A tyrosine lying on a β-strand, with an arginine and a leucine nearby, marks this site on a carboxypeptidase regulatory-like domain-containing protein from Bythopirellula. The binder is a 115-residue nanobody, numbered sequentially along its chain rather than by an antibody scheme. Every structure and outcome here is a computed prediction, untested by experiment.

Target: MVAAILTASCGGCGSSDRSVVTGHVIRADGSPLALARVIAVSSDGDKTAYASTDTDGSYEITLGSEARGIPPGTYSVYLIEDRGVEEGKMKRTIAKKYTDPNTSGLSIDVVAGESKVFDITTDPP

Starting nanobody: QVQLVESGGGLVQAGGSLRLSCAASGFIFSNNIMYWYRQAPGKEREWVAAIYPGGDGAEYADSVKGRFTISRDNAKNTVYLQMNSLKPEDTAVYYCYVLLPDGYWGQGTQVTVSA

Predicted starting complex, target first:
């Protein structure tokens, strides 16, 4: 049997197969979702990649202290409005569904060696 | 391993200034919001300031607005807190903080403001 051919394909052990994922998170009213986190969980649950959004809503997802980019695969994405400010004074500004990878409806397919722009427009709460 | 190391604390008279630094390693510094918190004796740790990844935007607690300035140098993986017009109520241990999947704290640096 030739099952060994499948194992001879290039493994994702180096940074050359990673892809840079960037984008903007914008609310329905056109304002940027700043001071938030974009979190991507691989379909097998093994990897969690993340970024903070900047003042214009821009972000670049990375995997911990590793080099730029994330490995190929399908990722479920969710958003958390960062609460580094005083607790209890922050109202949600995006729909609750975005706070859970299983309800967000946001997904990225990452293909090796191809940079990706993933722009998100959020529904109001 | 994520490390945050604060420095620049000390004893200063009211009305004085100090500049704190936090050297960061173990994560992609330029992609993440950085925070300063402080904890006064007998009180809970409280947020002081946050700086956006690009360094062009910042947020401040009401108690420090106009007196403190947060900044960052992404080439040196360092966040700063310039504290001016210090008051005795600013006396606290100041902590650098980052929220990745998990939260990470520095060891803190003591700031003491005498009347």
């Amino acid at each position: 049997m030739v099952a060994a051919i499948l194992t001879a394909s290039c493994g994702g052990c180096g940074s050359s197969d990673r892809s840079v994922v960037t984008g903007h998170v914008i609310r329905a009213d056109g304002s940027p979702l700043a001071l938030a986190r974009v979190i991507a969980v691989s379909s097998d649950g093994d990897k969690t990649a993340y970024a903070s959004t900047d003042t214009d809503g821009s972000y670049e997802i990375t995997l911990g202290s590793e080099a730029r980019g994330i490995p190929p695969g399908t990722y479920s994405v969710y958003l958390i409005e960062d609460r580094g400010v005083e607790e209890g004074k922050m109202k949600r500004t995006i729909a609750k569904k975005y706070t859970d990878p299983n309800t967000s409806g946001l997904s990225i397919d990452v293909v090796a060696g191809e940079s990706k722009v993933f722009d998100i427009t959020t529904d109001p709460p | 391993q994520v490390q945050l190391v604060e420095s620049g604390g000390g004893l200063v008279q009211a009305g004085g200034s100090l500049r704190l630094s936090c050297a960061a390693s173990g994560f992609i510094f330029s992609n993440n919001i950085m925070y300063w918190y402080r904890q006064a004796p007998g009180k809970e740790r409280e947020w002081v300031a946050a700086i956006y990844p690009g360094g062009d935007g910042a947020e401040y607690a009401d108690s420090v607005k106009g007196r403190f300035t947060i900044s960052r140098d992404n080439a040196k993986n360092t966040v700063y807190l310039q504290m001016n017009s210090l008051k005795p109520e600013d006396t606290a241990v100041y902590y650098c903080y980052v929220l990745l999947p998990d939260g990470y704290w520095g060891q803190g640096t003591q700031v003491t403001v005498s009347a």

In the starting model, CDR1 lies against target S52 and E60, CDR2 covers target L35 and the stretch from S52 to T55, and CDR3 meets target R37 and Y50. Each variant is built on the best design so far, called the reference, and compared with it.

N31T/P53S changes two loops. Binder N31 pairs backbone to backbone with target S52 and hydrogen-bonds to the E60 backbone, while binder P53 rests on target S52, T53 and D54. Relative to the reference, the pair greatly weakens the predicted association. The variant has no reliable placement on the target. Losing the asparagine's amide or the proline's rigidity could be responsible, and neither swap is kept.

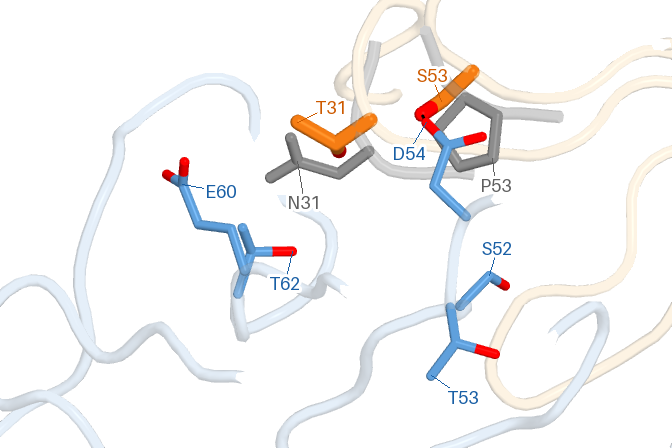
N31T/P53S, with old side chains in gray, new ones in orange, and target S52, T53, D54, E60 and T62 in blue. Only one of the repeated predictions is pictured each time, with dashes for its possible hydrogen bonds; only those that persist from model to model count as bonds in the text.

P101V replaces a CDR3 proline that leans on target Y50. The variant's modelled grip is about as tight as before. Valine touches target T48 as well as Y50, but the added contact brings no clear benefit here, and the reference stands.

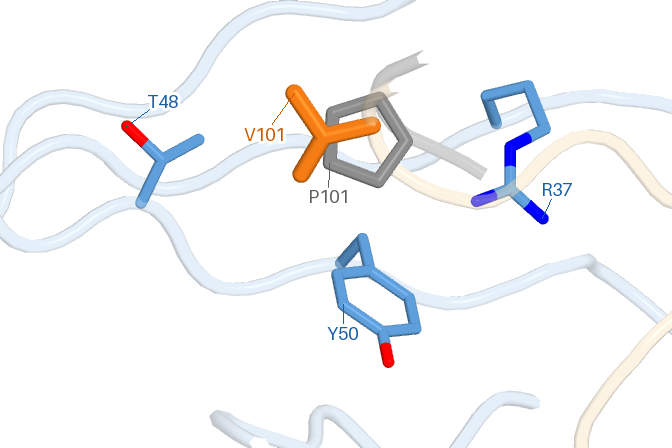
P101V beside target R37, T48 and Y50.

I33V/G57L shortens binder I33, which sits against target L35 and S52 and bonds to S52 through its backbone, and adds a side chain at binder G57, which grazes target T55. Put simply, this binder is predicted to stick far less tightly. No dependable pose emerges, and both swaps are dropped. Valine may leave a gap, or leucine may strain the CDR2 turn.

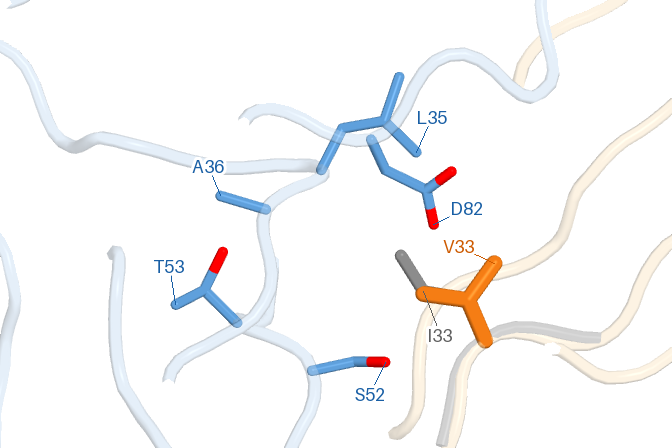
I33V laid onto the earlier design's pose, near target L35, A36 and S52.

L100Y puts an aromatic ring where the binder's leucine contacts target Y50 and makes a backbone hydrogen bond to target R37. Predicted affinity after the swap: sharply reduced. The model cannot place the variant with confidence. Tyrosine may be too bulky for the space beside Y50, and leucine stays.

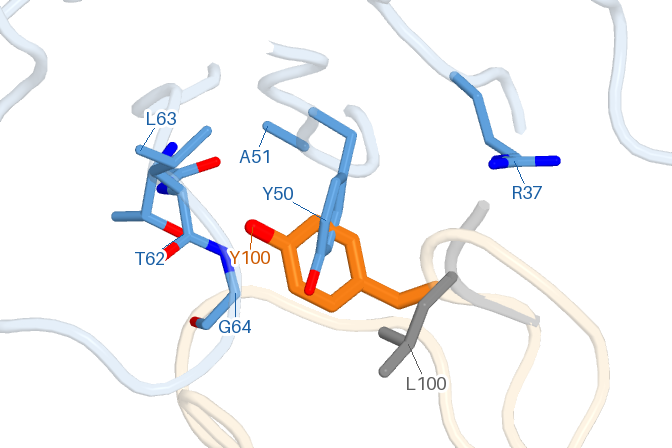
L100Y laid onto the earlier design's pose, among target R37, Y50, T62 and G64.

L100I exchanges the same leucine, with its contacts to target Y50 and R37, for its isomer. Compared with the reference, the computed association is much weaker. The pose is again uncertain, and the swap is set aside. Since size and hydrophobicity hardly change, shape probably matters: isoleucine branches right next to the backbone.

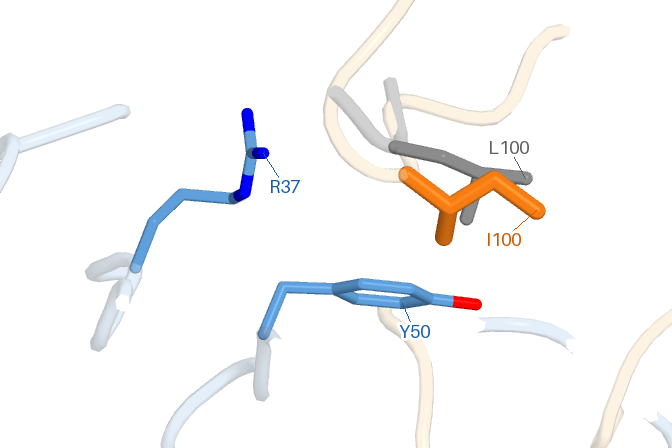
L100I with target R37 and Y50.

Y52T removes a CDR2 ring that spreads across target A34, L35, D54 and T55. This variant's predicted grip is far tighter, and it becomes the reference. Threonine keeps contact with target L35 and D54. Binder E59 now reaches L35 too, and binder Y35 bonds to the backbone of target D82, while binder N31 and Y37 lose their bonds to the backbones of target E60 and G84. The smaller side chain plausibly lets the whole nanobody settle differently, which would explain a gain despite fewer neighbors at the swapped position.

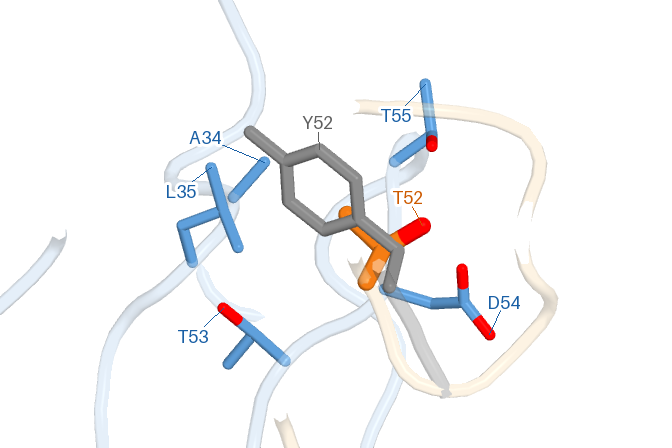
Y52T against target A34, L35, D54 and T55.

A50L enlarges a CDR2 alanine that only brushes target L35 and R83. In short, the binder is expected to stick much as before. Leucine presses on both residues and CDR1 picks up contacts with target E60, E66 and R68, but binder Y35 loses its bond to the target D82 backbone. Gains and losses may cancel, and alanine is retained.

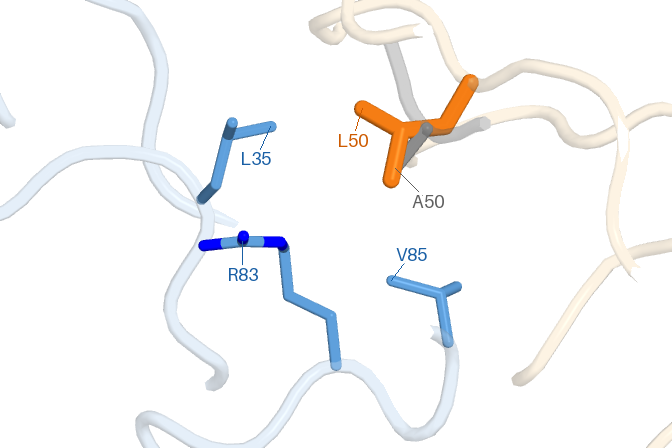
A50L near target L35, R83 and V85.

G26I/D56N alters binder G26, whose backbone bonds to target S65, and binder D56, which skims target T55. Computed affinity after these swaps: reduced. I26 finds no stable partner, N56 still only skims T55, and contact with target E66 passes from binder I28 to F27. A branched residue in place of glycine may distort CDR1, though the charge change could also contribute. Neither is carried forward.

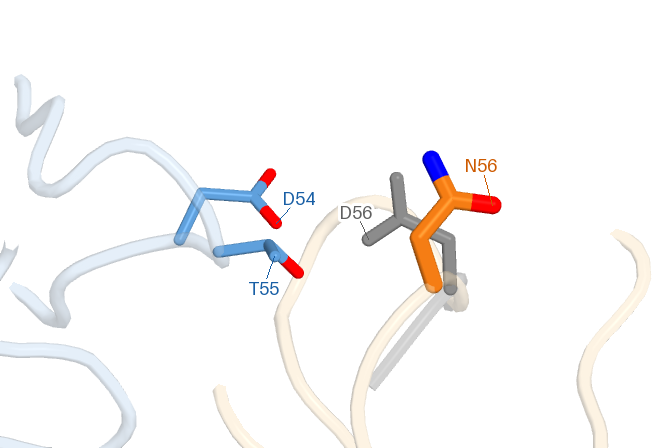
D56N next to target D54 and T55.

L99F changes the CDR3 leucine lying against target R37. Relative to the reference, the predicted association is essentially unaltered. Phenylalanine lies against the same arginine. Aromatic rings can stack on a guanidinium group, but no advantage appears here, so the swap is not adopted.

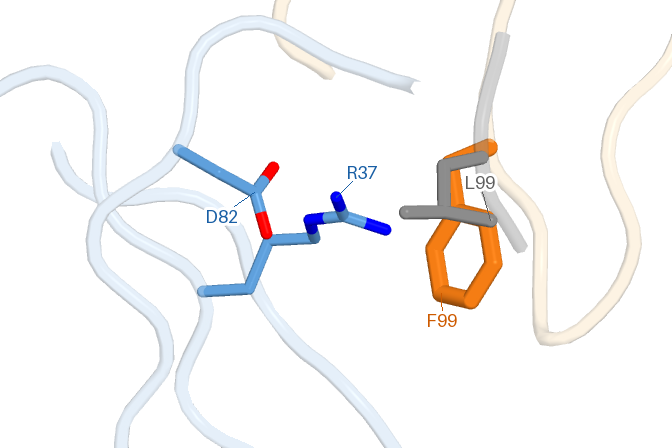
L99F with target R37 and D82.

N31D/L100I puts an acid at binder N31, now only loosely touching target S52, E60 and T62, and revisits binder L100, which rests on target Y50. The variant's modelled grip is looser, and the reference holds. D31 forms a salt bridge with target R68, and I100 still meets Y50. Isoleucine is a suspect given its earlier result alone, although an acid near target E60 may also be unfavorable.

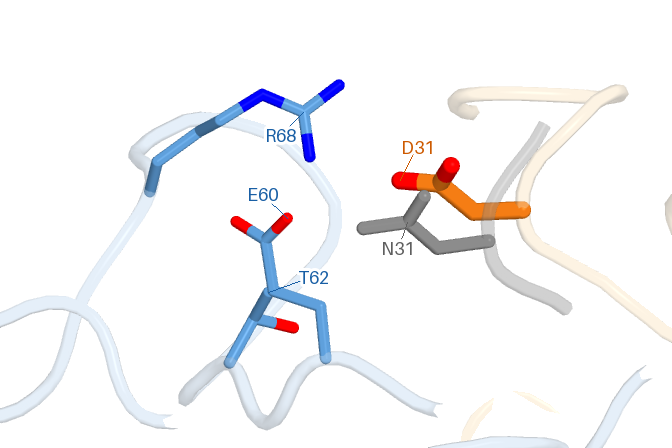
N31D among target E60, T62 and R68.

G26A adds a methyl group to the binder glycine that bonds to target S65. Put simply, the binder is predicted to stick about as well as before. Alanine gives up that bond and just reaches target E66, while binder Y35 gains contact with target R83. The S65 bond therefore seems dispensable, but with no clear gain, glycine remains.

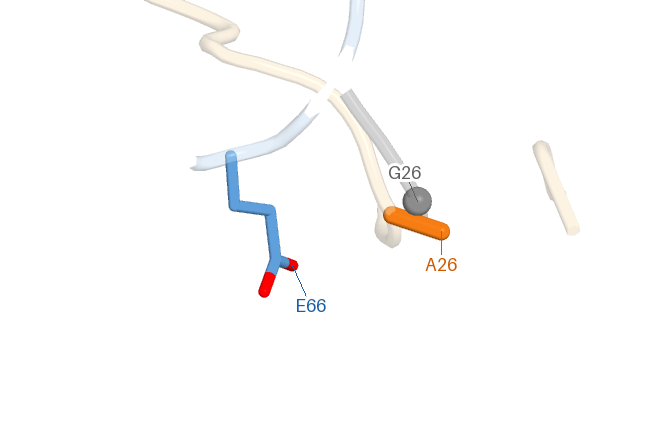
G26A beside target E66.

F27Y adds a hydroxyl to the CDR1 ring that rests on target S65. Expected affinity after the swap: about the same. Tyrosine makes only glancing contact with S65, suggesting that this edge of the interface contributes little. The reference keeps phenylalanine.

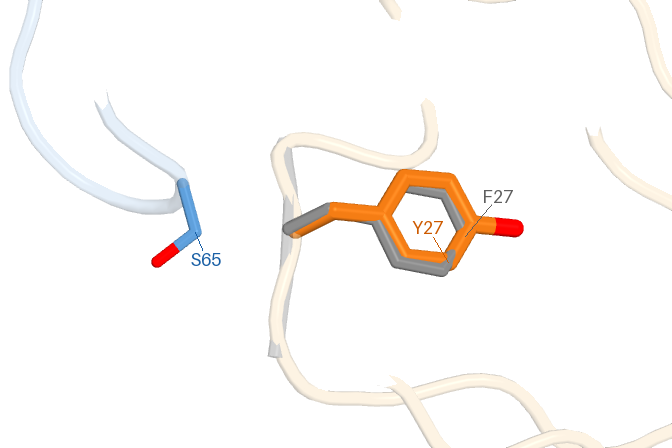
F27Y beside target S65.

P101V returns, now in the Y52T background, where the binder's proline touches both target T48 and Y50. Against this reference it strengthens the predicted association and is carried forward. Valine has the same partners, while new hydrogen bonds link the binder G26 backbone to target E66 and binder W47 to the target G84 backbone. Releasing the proline's constraint may allow a small adjustment of the pose. The earlier neutral result suggests that the benefit depends on Y52T.

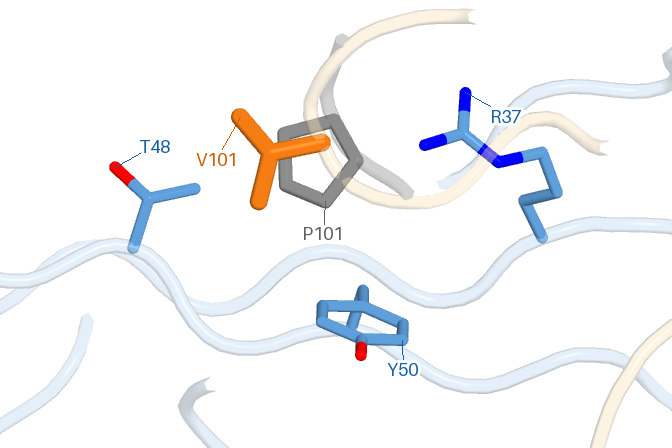
P101V with target R37, T48 and Y50.

N31K/L99M changes binder N31, still at the fringe of target S52, E60 and T62, and binder L99, which lies on target R37 and bonds to it through the backbone. The variant's computed grip is tighter, making it the new reference. K31 forms a salt bridge with E60, and M99 preserves both interactions with R37. Binder I33 gains target A36, and binder Y35 and W47 gain target R83, although the two bonds that came with P101V disappear. Charge pairing is an appealing explanation, but the flexible methionine may contribute, and neither swap is tested alone.

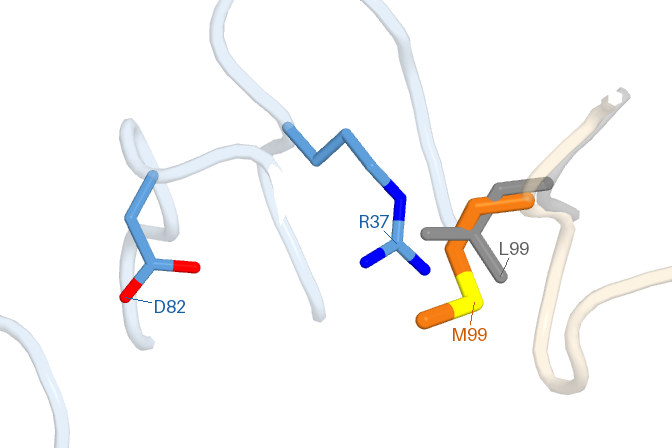
L99M near target R37 and D82.

I33L/V101F reshapes binder I33, which nestles against target L35, A36 and S52, and enlarges binder V101, which sits on target T48 and Y50. In plain terms, the binder is predicted to stick far less tightly, and the pair is discarded. Both new residues keep the old partners, and binder T52 loses a hydrogen bond to target T55. These contacts do little to explain so large a drop.

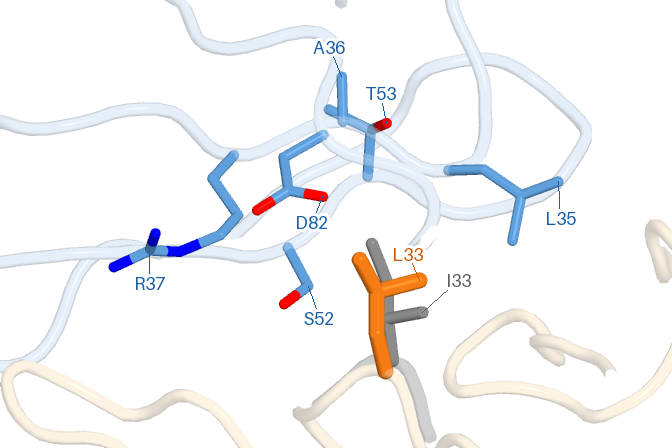
I33L among target L35, A36, R37 and S52.

D56L replaces a CDR2 aspartate that hydrogen-bonds to target T55 but sits near the like charge of target D54. Predicted affinity after the swap: reduced, so aspartate stays. Leucine hardly reaches T55, and binder T52 and G57 also lose their hydrogen bonds to it, though T52 now lies against it. This polar network is apparently worth more than relief from the charge repulsion.

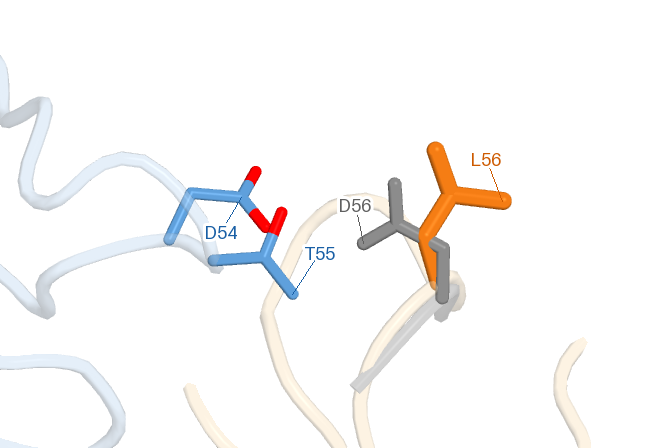
D56L next to target D54 and T55.

The best design overall is N31K/Y52T/L99M/P101V, which is predicted to bind far better than the start and has a confidently modelled interface.

Final nanobody: QVQLVESGGGLVQAGGSLRLSCAASGFIFSKNIMYWYRQAPGKEREWVAAITPGGDGAEYADSVKGRFTISRDNAKNTVYLQMNSLKPEDTAVYYCYVMLVDGYWGQGTQVTVSA

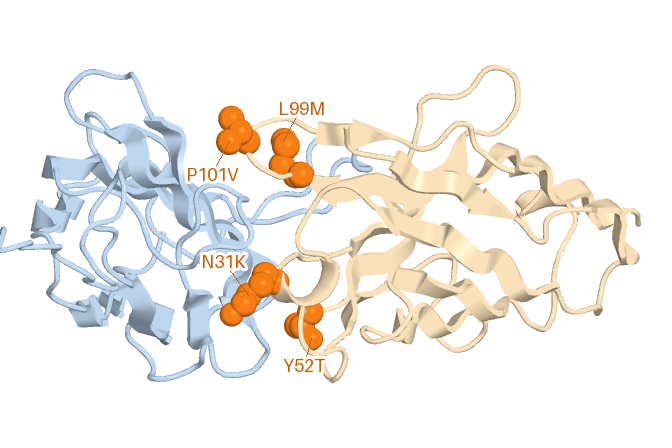
The whole final complex, with the target in pale blue, the binder in pale orange and the side chains that differ from the start as orange spheres.

The predictions favor a compact, largely polar CDR2 against target D54 and T55. Threonine in place of tyrosine at binder position 52 gives the clearest gain, with binder P53 packed alongside and G54, D56 and G57 supplying hydrogen bonds. They also favor aliphatic side chains of particular shapes: binder I33 on target L35, A36 and S52, binder L100 on target Y50 and, once T52 is present, binder V101 on target T48 and Y50. Target R37 bonds to the CDR3 backbone and tolerates leucine, phenylalanine or methionine at binder position 99. Around these, binder K31, E59 and D62 pair with the opposite charges of target E60, R83 and K89, respectively.

The models disfavor tyrosine or isoleucine at binder position 100 and leucine at 56. Swaps at binder I33 and P53 call for caution, though they fare badly only in pairs and are never tried alone. Extra bulk at binder positions 27, 50 and 99 brings no predicted gain, so fit appears to count for more on this target than added contact.